Client: What is the target, and which site are we discussing?

Consultant: It is a bacterial nucleotidyltransferase domain-containing protein. The site comprises a helical stretch rich in charged residues, nearby loops and a strand tyrosine.

Client: Here is the target sequence: MIKKNENPSNGLSQDDKESIVRILLEQKTIEKILLFGSRARKDYKSTSDIDIAIVDAQWTDRDINLAKDALEEKIKTPLKIDLVNYHGLKNERLKQHILGDGQVLYDSRKNP

The starting binder is this nanobody: EVQLVESGGGLVQAGGSLRLSCVASGIGASLNAMAWYRQPPGNERDWVATIVNGRRFYADSVKGRFTVSRDNAKNTLYLQMNSLEPEDTATYYCWDTGRRIWGQGTLVTVSS

Modelled complex:
Amino acid sequence: MIKKNENPSNGLSQDDKESIVRILLEQKTIEKILLFGSRARKDYKSTSDIDIAIVDAQWTDRDINLAKDALEEKIKTPLKIDLVNYHGLKNERLKQHILGDGQVLYDSRKNP
Amino acid sequence: EVQLVESGGGLVQAGGSLRLSCVASGIGASLNAMAWYRQPPGNERDWVATIVNGRRFYADSVKGRFTVSRDNAKNTLYLQMNSLEPEDTATYYCWDTGRRIWGQGTLVTVSS
Repeated sequence: MIKKNENPSNGLSQDDKESIVRILLEQKTIEKILLFGSRARKDYKSTSDIDIAIVDAQWTDRDINLAKDALEEKIKTPLKIDLVNYHGLKNERLKQHILGDGQVLYDSRKNP
Repeated sequence: EVQLVESGGGLVQAGGSLRLSCVASGIGASLNAMAWYRQPPGNERDWVATIVNGRRFYADSVKGRFTVSRDNAKNTLYLQMNSLEPEDTATYYCWDTGRRIWGQGTLVTVSS
């Protein structure tokens, strides 16, 4: 299947981006959603995972788990989506990569 | 306990318009993330539209024809349906994503 309107900087179709953002926002309010990993670094293959970070101090590990379940149930892409709680990460190198390389999928201050 | 009651369904000819309403009532009945789903005869419920934090999301099949909106003062969710097609025939349900409750549904029949 040919994906329409893929963002050339990360290979994520607009439909997939909108679905991810919609499903996550349906769970709980979110300050920011970042794409990270190989897609954010422009170092991806068409089969690369979609690595997503939730940046919101009010999100818990339970919130992440429920959101992962919702993504698995509702998303139509066959690609694996990895979801992490940015503020819950203990690996400082990973946190720095997320902020340094991350691409913004949603920002509550710009998209109320 | 919060209850959702849909209304505004009915019989309409193709090309016509309808506006559905979903009123939330009960203690603490404020709207947050709300959605419309529809169940065509003999089929599963399909997602139609979501409104959350002022953002609106639509299934491809209804983009440009349907508009979701809400009136927080009345705790009412709306679905404006224009350019209706026979394939839009379904029972329409509103869904409160935070409370995970369904309304009882309102039937829309679009005749050719």

Consultant: Numbering runs sequentially along each chain, without an antibody scheme. Nothing here is measured; all structures and outcomes are computed predictions. The starting nanobody has no reliable placement on the target.

Client: Does the first step, T50->I in the binder's CDR2, improve or spoil binding?

Consultant: It tends to spoil predicted binding, so T50 stays. Isoleucine replaces a hydroxyl with hydrocarbon, but neither version docks reliably, so contacts cannot explain the result.

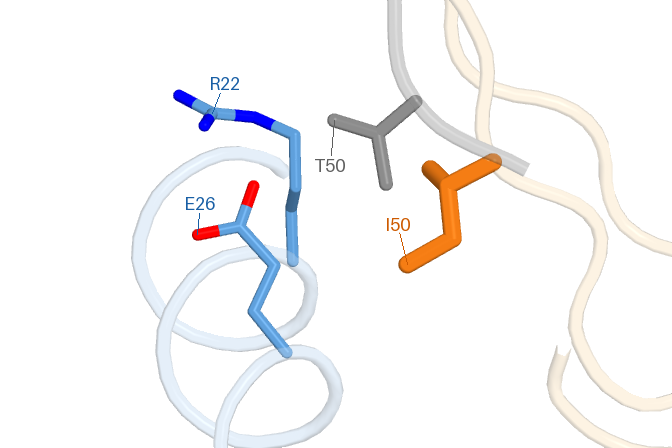
T50->I, with the old side chain gray, the new one orange, and target R22 and E26 blue. Dashes in these pictures mark polar contacts in a single prediction; some don't hold up in repeat predictions, and the text doesn't count them.

Client: Would you expect V52->M, also in CDR2, to destabilise the complex?

Consultant: Yes, the complex is likely destabilised, and V52 stays. Methionine is longer and more flexible, but again there is no dependable interface to interpret.

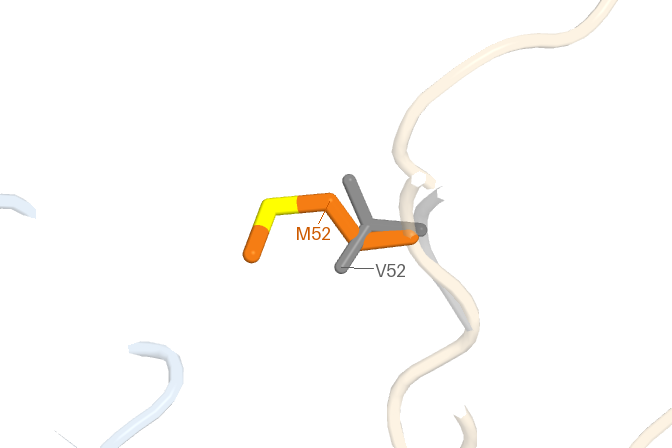
V52->M, with the old binder laid onto the new pose and no target residue close enough to draw.

Client: Does T97->F in CDR3 lose or gain affinity?

Consultant: It gains a great deal of predicted affinity and is carried forward. The previously unplaced nanobody now settles with F97 against target E26. The broad ring may cover the hydrocarbon part of that glutamate in a way threonine cannot.

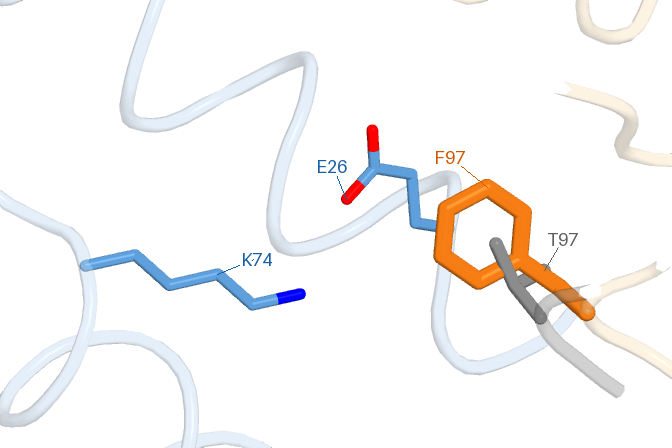
T97->F, with target E26 and K74.

Client: Where does V52->Q stand against the best design so far?

Consultant: Far behind in predicted binding. Binder V52 rests against target L25, whereas the glutamine variant has no clear placement. A polar amide probably suits that hydrophobic contact poorly, and valine stays.

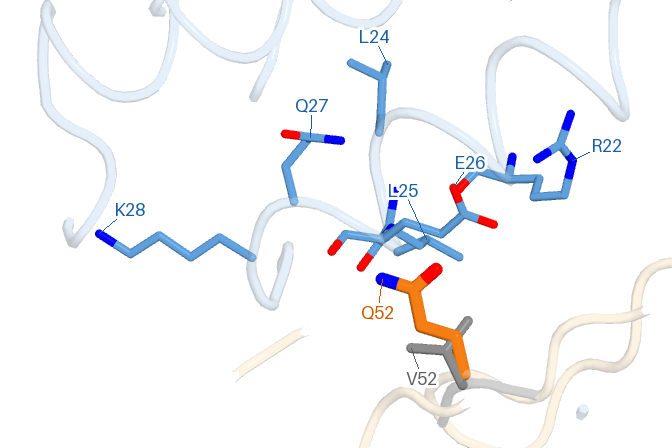
V52->Q laid onto the earlier pose, with target R22 and L24 through K28.

Client: If F57->E in CDR2 were the only difference, would binding remain the same?

Consultant: No, it is predicted to fall sharply. Binder F57 lies against target R22, and with glutamate the docking becomes uncertain. An acid could pair with arginine in principle, but the ring's flat surface seems more useful here.

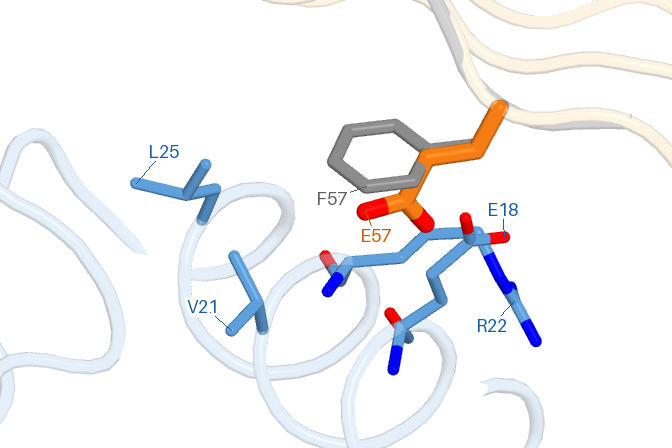
F57->E laid onto the earlier pose, with target E18, V21, R22 and L25.

Client: Is the T50->K variant a poorer binder?

Consultant: Yes, it is predicted to be much poorer. Binder T50 now touches target R22 and E26 and hydrogen-bonds to E26; lysine leaves no settled arrangement. Its length may not fit, and R22 may repel its charge.

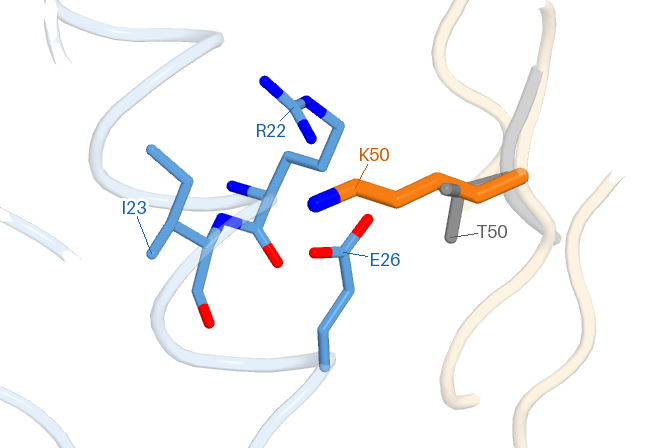
T50->K laid onto the earlier pose, with target R22, I23 and E26.

Client: Does F97->Y tend to improve or spoil binding?

Consultant: It spoils predicted binding badly. Binder F97 leans on target E26, yet one added hydroxyl leaves the nanobody without a reliable position. Perhaps that group lacks room or a hydrogen-bond partner.

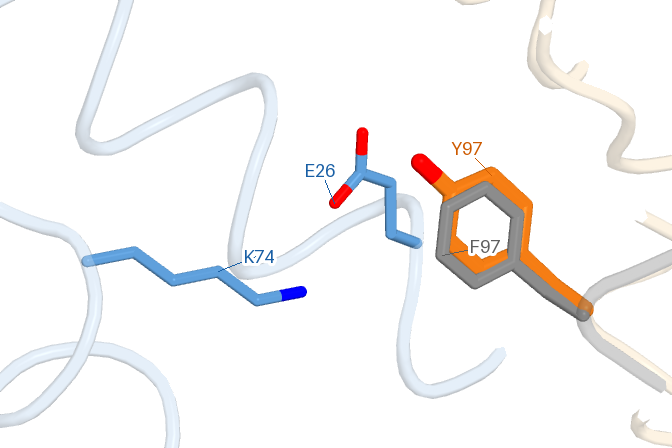
F97->Y laid onto the earlier pose, with target E26 and K74.

Client: Would N32->D + R55->Y, in CDR1 and CDR2 respectively, destabilise the complex?

Consultant: No, it is predicted to be stabilised, and both edits are kept. Binder R55 only grazes target V21, Y106 and P112, while Y55 sits against Y106 and P112 and hydrogen-bonds to the target backbone at K110. Aromatic rings generally pack well with tyrosine and proline. Binder N32 has no lasting contact, and D32 just brushes target T29. The step does not separate the two contributions.

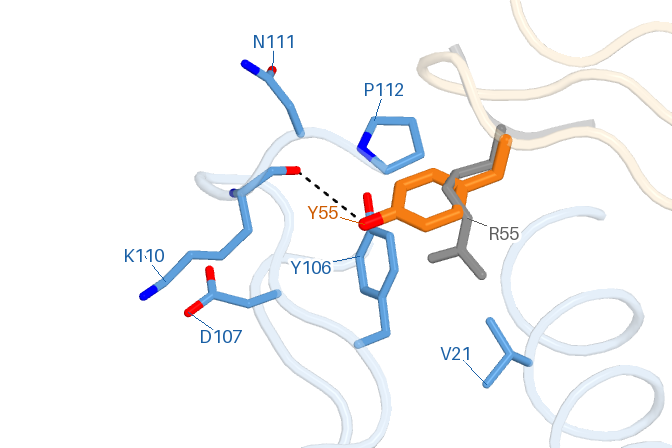
R55->Y, with target residues including V21, Y106, K110 and P112.

Client: Does D32->R + F97->I lose or gain affinity?

Consultant: It loses heavily in predicted affinity. Binder D32's light touch on target T29 and F97's contact with target E26 give way to uncertain docking. The charge reversal, the missing ring or both could be responsible.

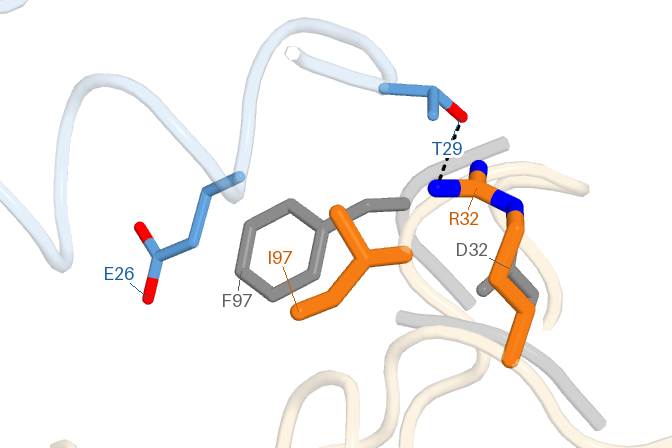
D32->R + F97->I, with target E26 and T29.

Client: Where does F57->A stand against the best design so far?

Consultant: Far behind, by prediction. Binder F57 now spans target E18 and R22, and the alanine variant cannot be placed with confidence. Since glutamate also fares badly, losing the ring is a plausible common cause.

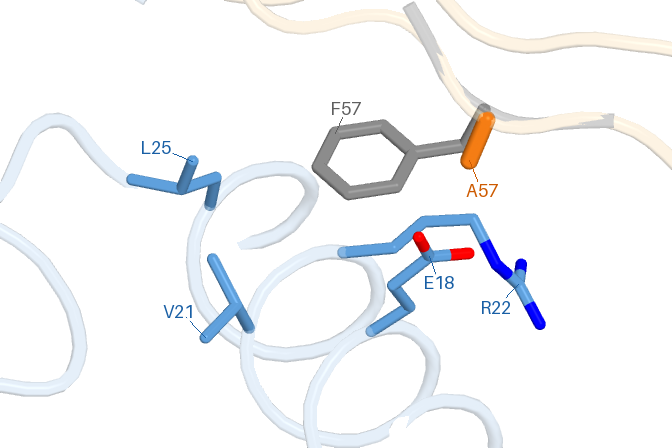
F57->A laid onto the earlier pose, with target E18, V21, R22 and L25.

Client: With Y55->G + F97->N, would binding remain the same?

Consultant: No, a large decrease is expected. The edits remove Y55's ring from target Y106 and P112, its hydrogen bond to target K110, and F97's ring from target E26. No dependable pose remains, and neither edit can be blamed alone.

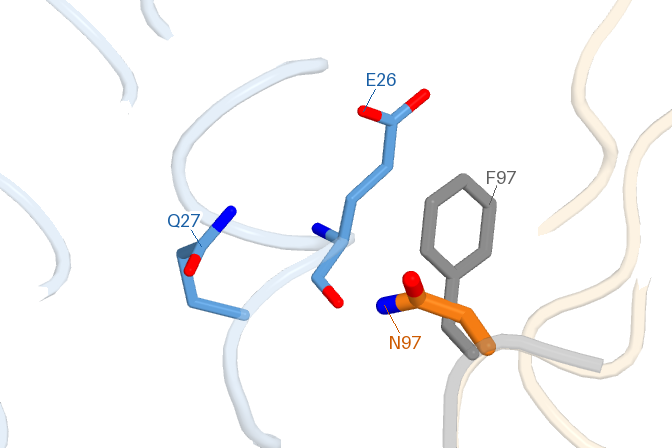
F97->N laid onto the earlier pose, with target E26 and Q27.

Client: Does F97->R make a poorer binder?

Consultant: Yes, far poorer in the predictions. Arginine offers a charge opposite to target E26, which binder F97 touches, but yields no convincing placement. That suggests shape and nonpolar surface matter more here than charge pairing.

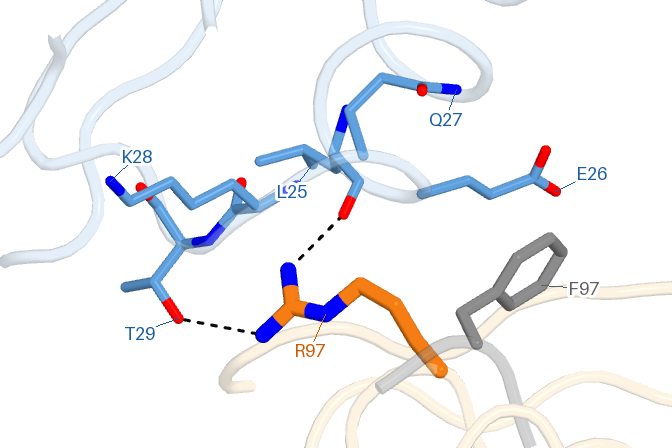
F97->R, with target L25 through T29.

Client: Does G98->Y in CDR3 improve or spoil binding?

Consultant: It improves predicted binding and is carried forward. Glycine makes no consistent contact, while binder Y98 lies along target Q27, K28 and T29 and hydrogen-bonds to the backbone of L25 and T29. Its ring and hydroxyl seem to suit the place where the helix becomes a loop. A salt bridge between binder K63 and target E18 is lost, apparently at an affordable cost.

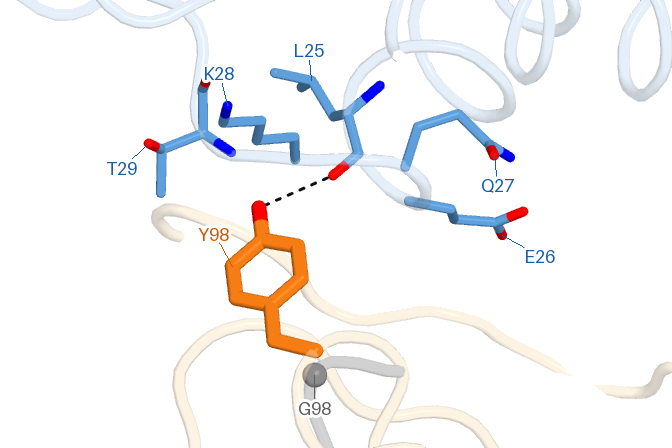
G98->Y, with target L25 through T29.

Client: Would you expect N53->I + F97->Y to destabilise the complex?

Consultant: Yes, severe destabilisation is predicted, with no settled pose. Binder N53, in CDR2, hydrogen-bonds to target Y106, which an isoleucine side chain cannot do. However, F97->Y beside target E26 is already damaging alone, so the cost of N53->I is unclear.

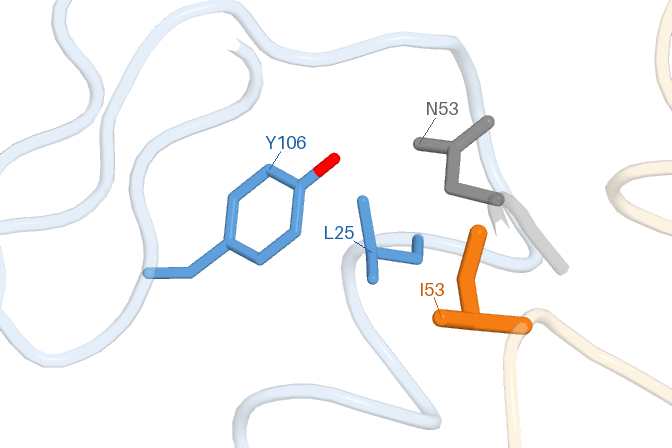
N53->I, with target L25 and Y106.

Client: Does S30->N in CDR1 lose or gain affinity?

Consultant: Neither; predicted affinity is about the same, and S30 stays. Neither side chain keeps in contact with the target, which probably explains the indifference.

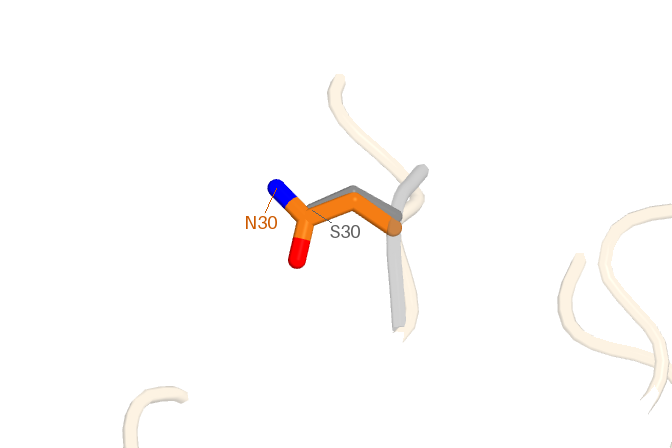
S30->N, with no target residue close enough to draw.

Client: Where does N53->L + Y98->H stand against the best design so far?

Consultant: Far behind in modelled binding, and without a reliable placement. Leucine cannot reproduce binder N53's hydrogen bond to target Y106, and histidine may be too short for Y98's bonds to the target backbone at L25 and T29. Either change could matter.

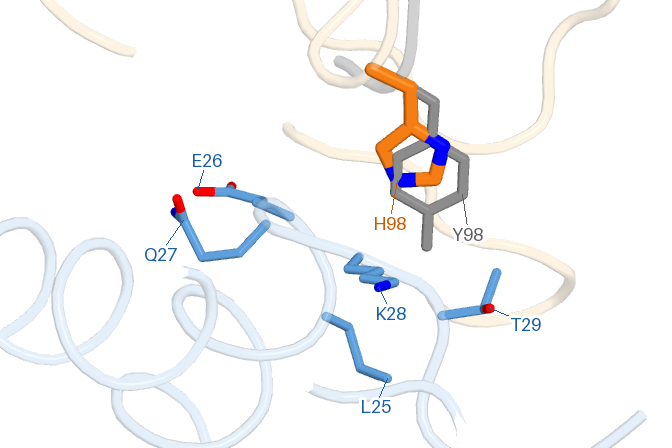
Y98->H, with target L25 through T29.

Client: If Y98->R were the only difference, would binding remain the same?

Consultant: No, it is predicted to decrease, so Y98 stays. Binder R98 hydrogen-bonds to the target backbone at L25 and E26 and still touches K28, but lacks tyrosine's contacts with Q27 and T29. Elsewhere, binder K63 regains its salt bridge to target E18, binder F57 loses contact with E18, and binder D60 approaches the like-charged target D15. Reduced packing and that repulsion may outweigh the restored bridge.

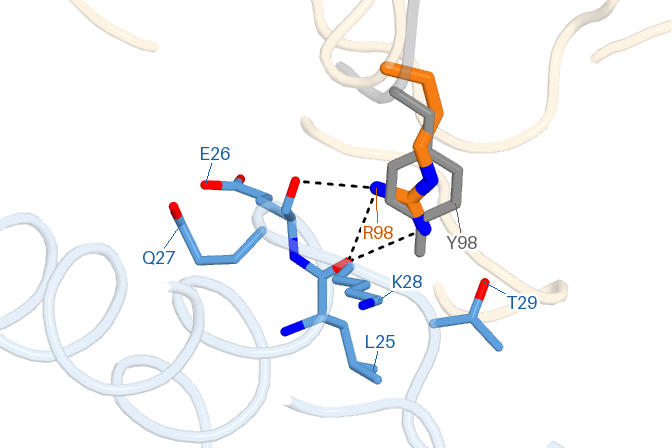
Y98->R, with target L25 through T29.

Client: Is the T50->W variant a poorer binder?

Consultant: Yes, it is expected to be much poorer. Binder T50 fits against target R22 and E26 and hydrogen-bonds to the latter, while tryptophan leaves the docking unresolved. As isoleucine and lysine also lose, this position seems to favor a small side chain with a hydroxyl.

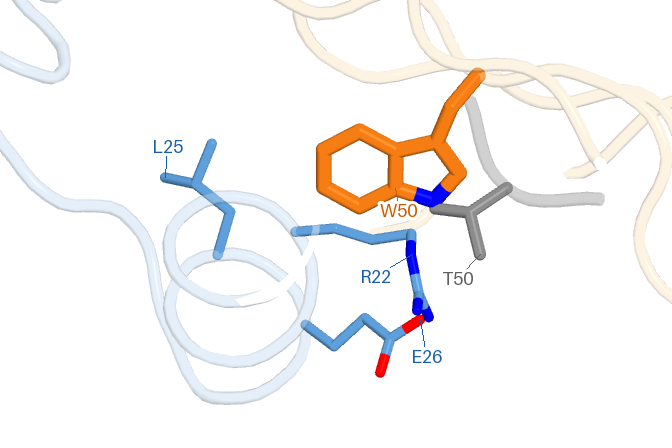
T50->W, with target R22, L25 and E26.

Client: Which design is best overall?

Consultant: The one carrying N32->D + R55->Y + T97->F + G98->Y. It has a confidently modelled interface and is predicted to bind far better than the start.

Its sequence is: EVQLVESGGGLVQAGGSLRLSCVASGIGASLDAMAWYRQPPGNERDWVATIVNGYRFYADSVKGRFTVSRDNAKNTLYLQMNSLEPEDTATYYCWDFYRRIWGQGTLVTVSS

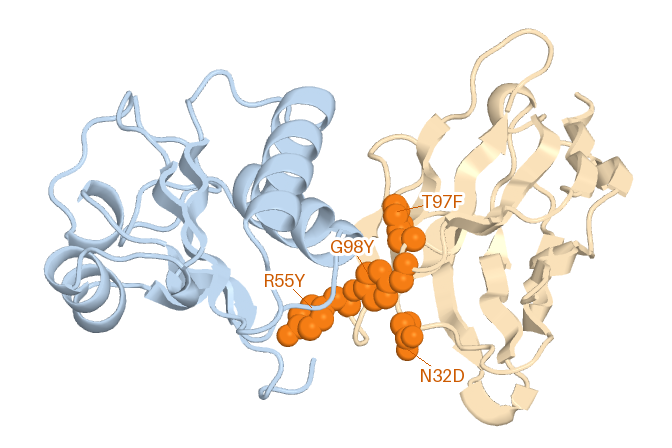
The whole final complex, with the target pale blue, the binder pale orange and side chains that differ from the start as orange spheres.

Client: What does this target want from a binder?

Consultant: The predictions favor aromatic packing, even though the site is rich in charges. In CDR3, that means phenylalanine at 97 against target E26, and tyrosine at 98 covering target Q27 through T29 while hydrogen-bonding to the backbone. In CDR2, it means F57 across target E18 and R22, and Y55 against target Y106 and P112, although Y55's benefit is seen only together with binder D32.

Smaller binder residues fill in between: T50 hydrogen-bonds to target E26, hydrophobic V52 meets target L25, and N53 hydrogen-bonds to target Y106. Binder W47, in the framework, adds packing against target R22.

The predictions argue against larger side chains at binder positions 50 and 52, removing the ring at 57, and even adding a hydroxyl at 97. They also disfavor trading the rings at 57, 97 or 98 for charged side chains, however inviting an opposite charge on the target looks.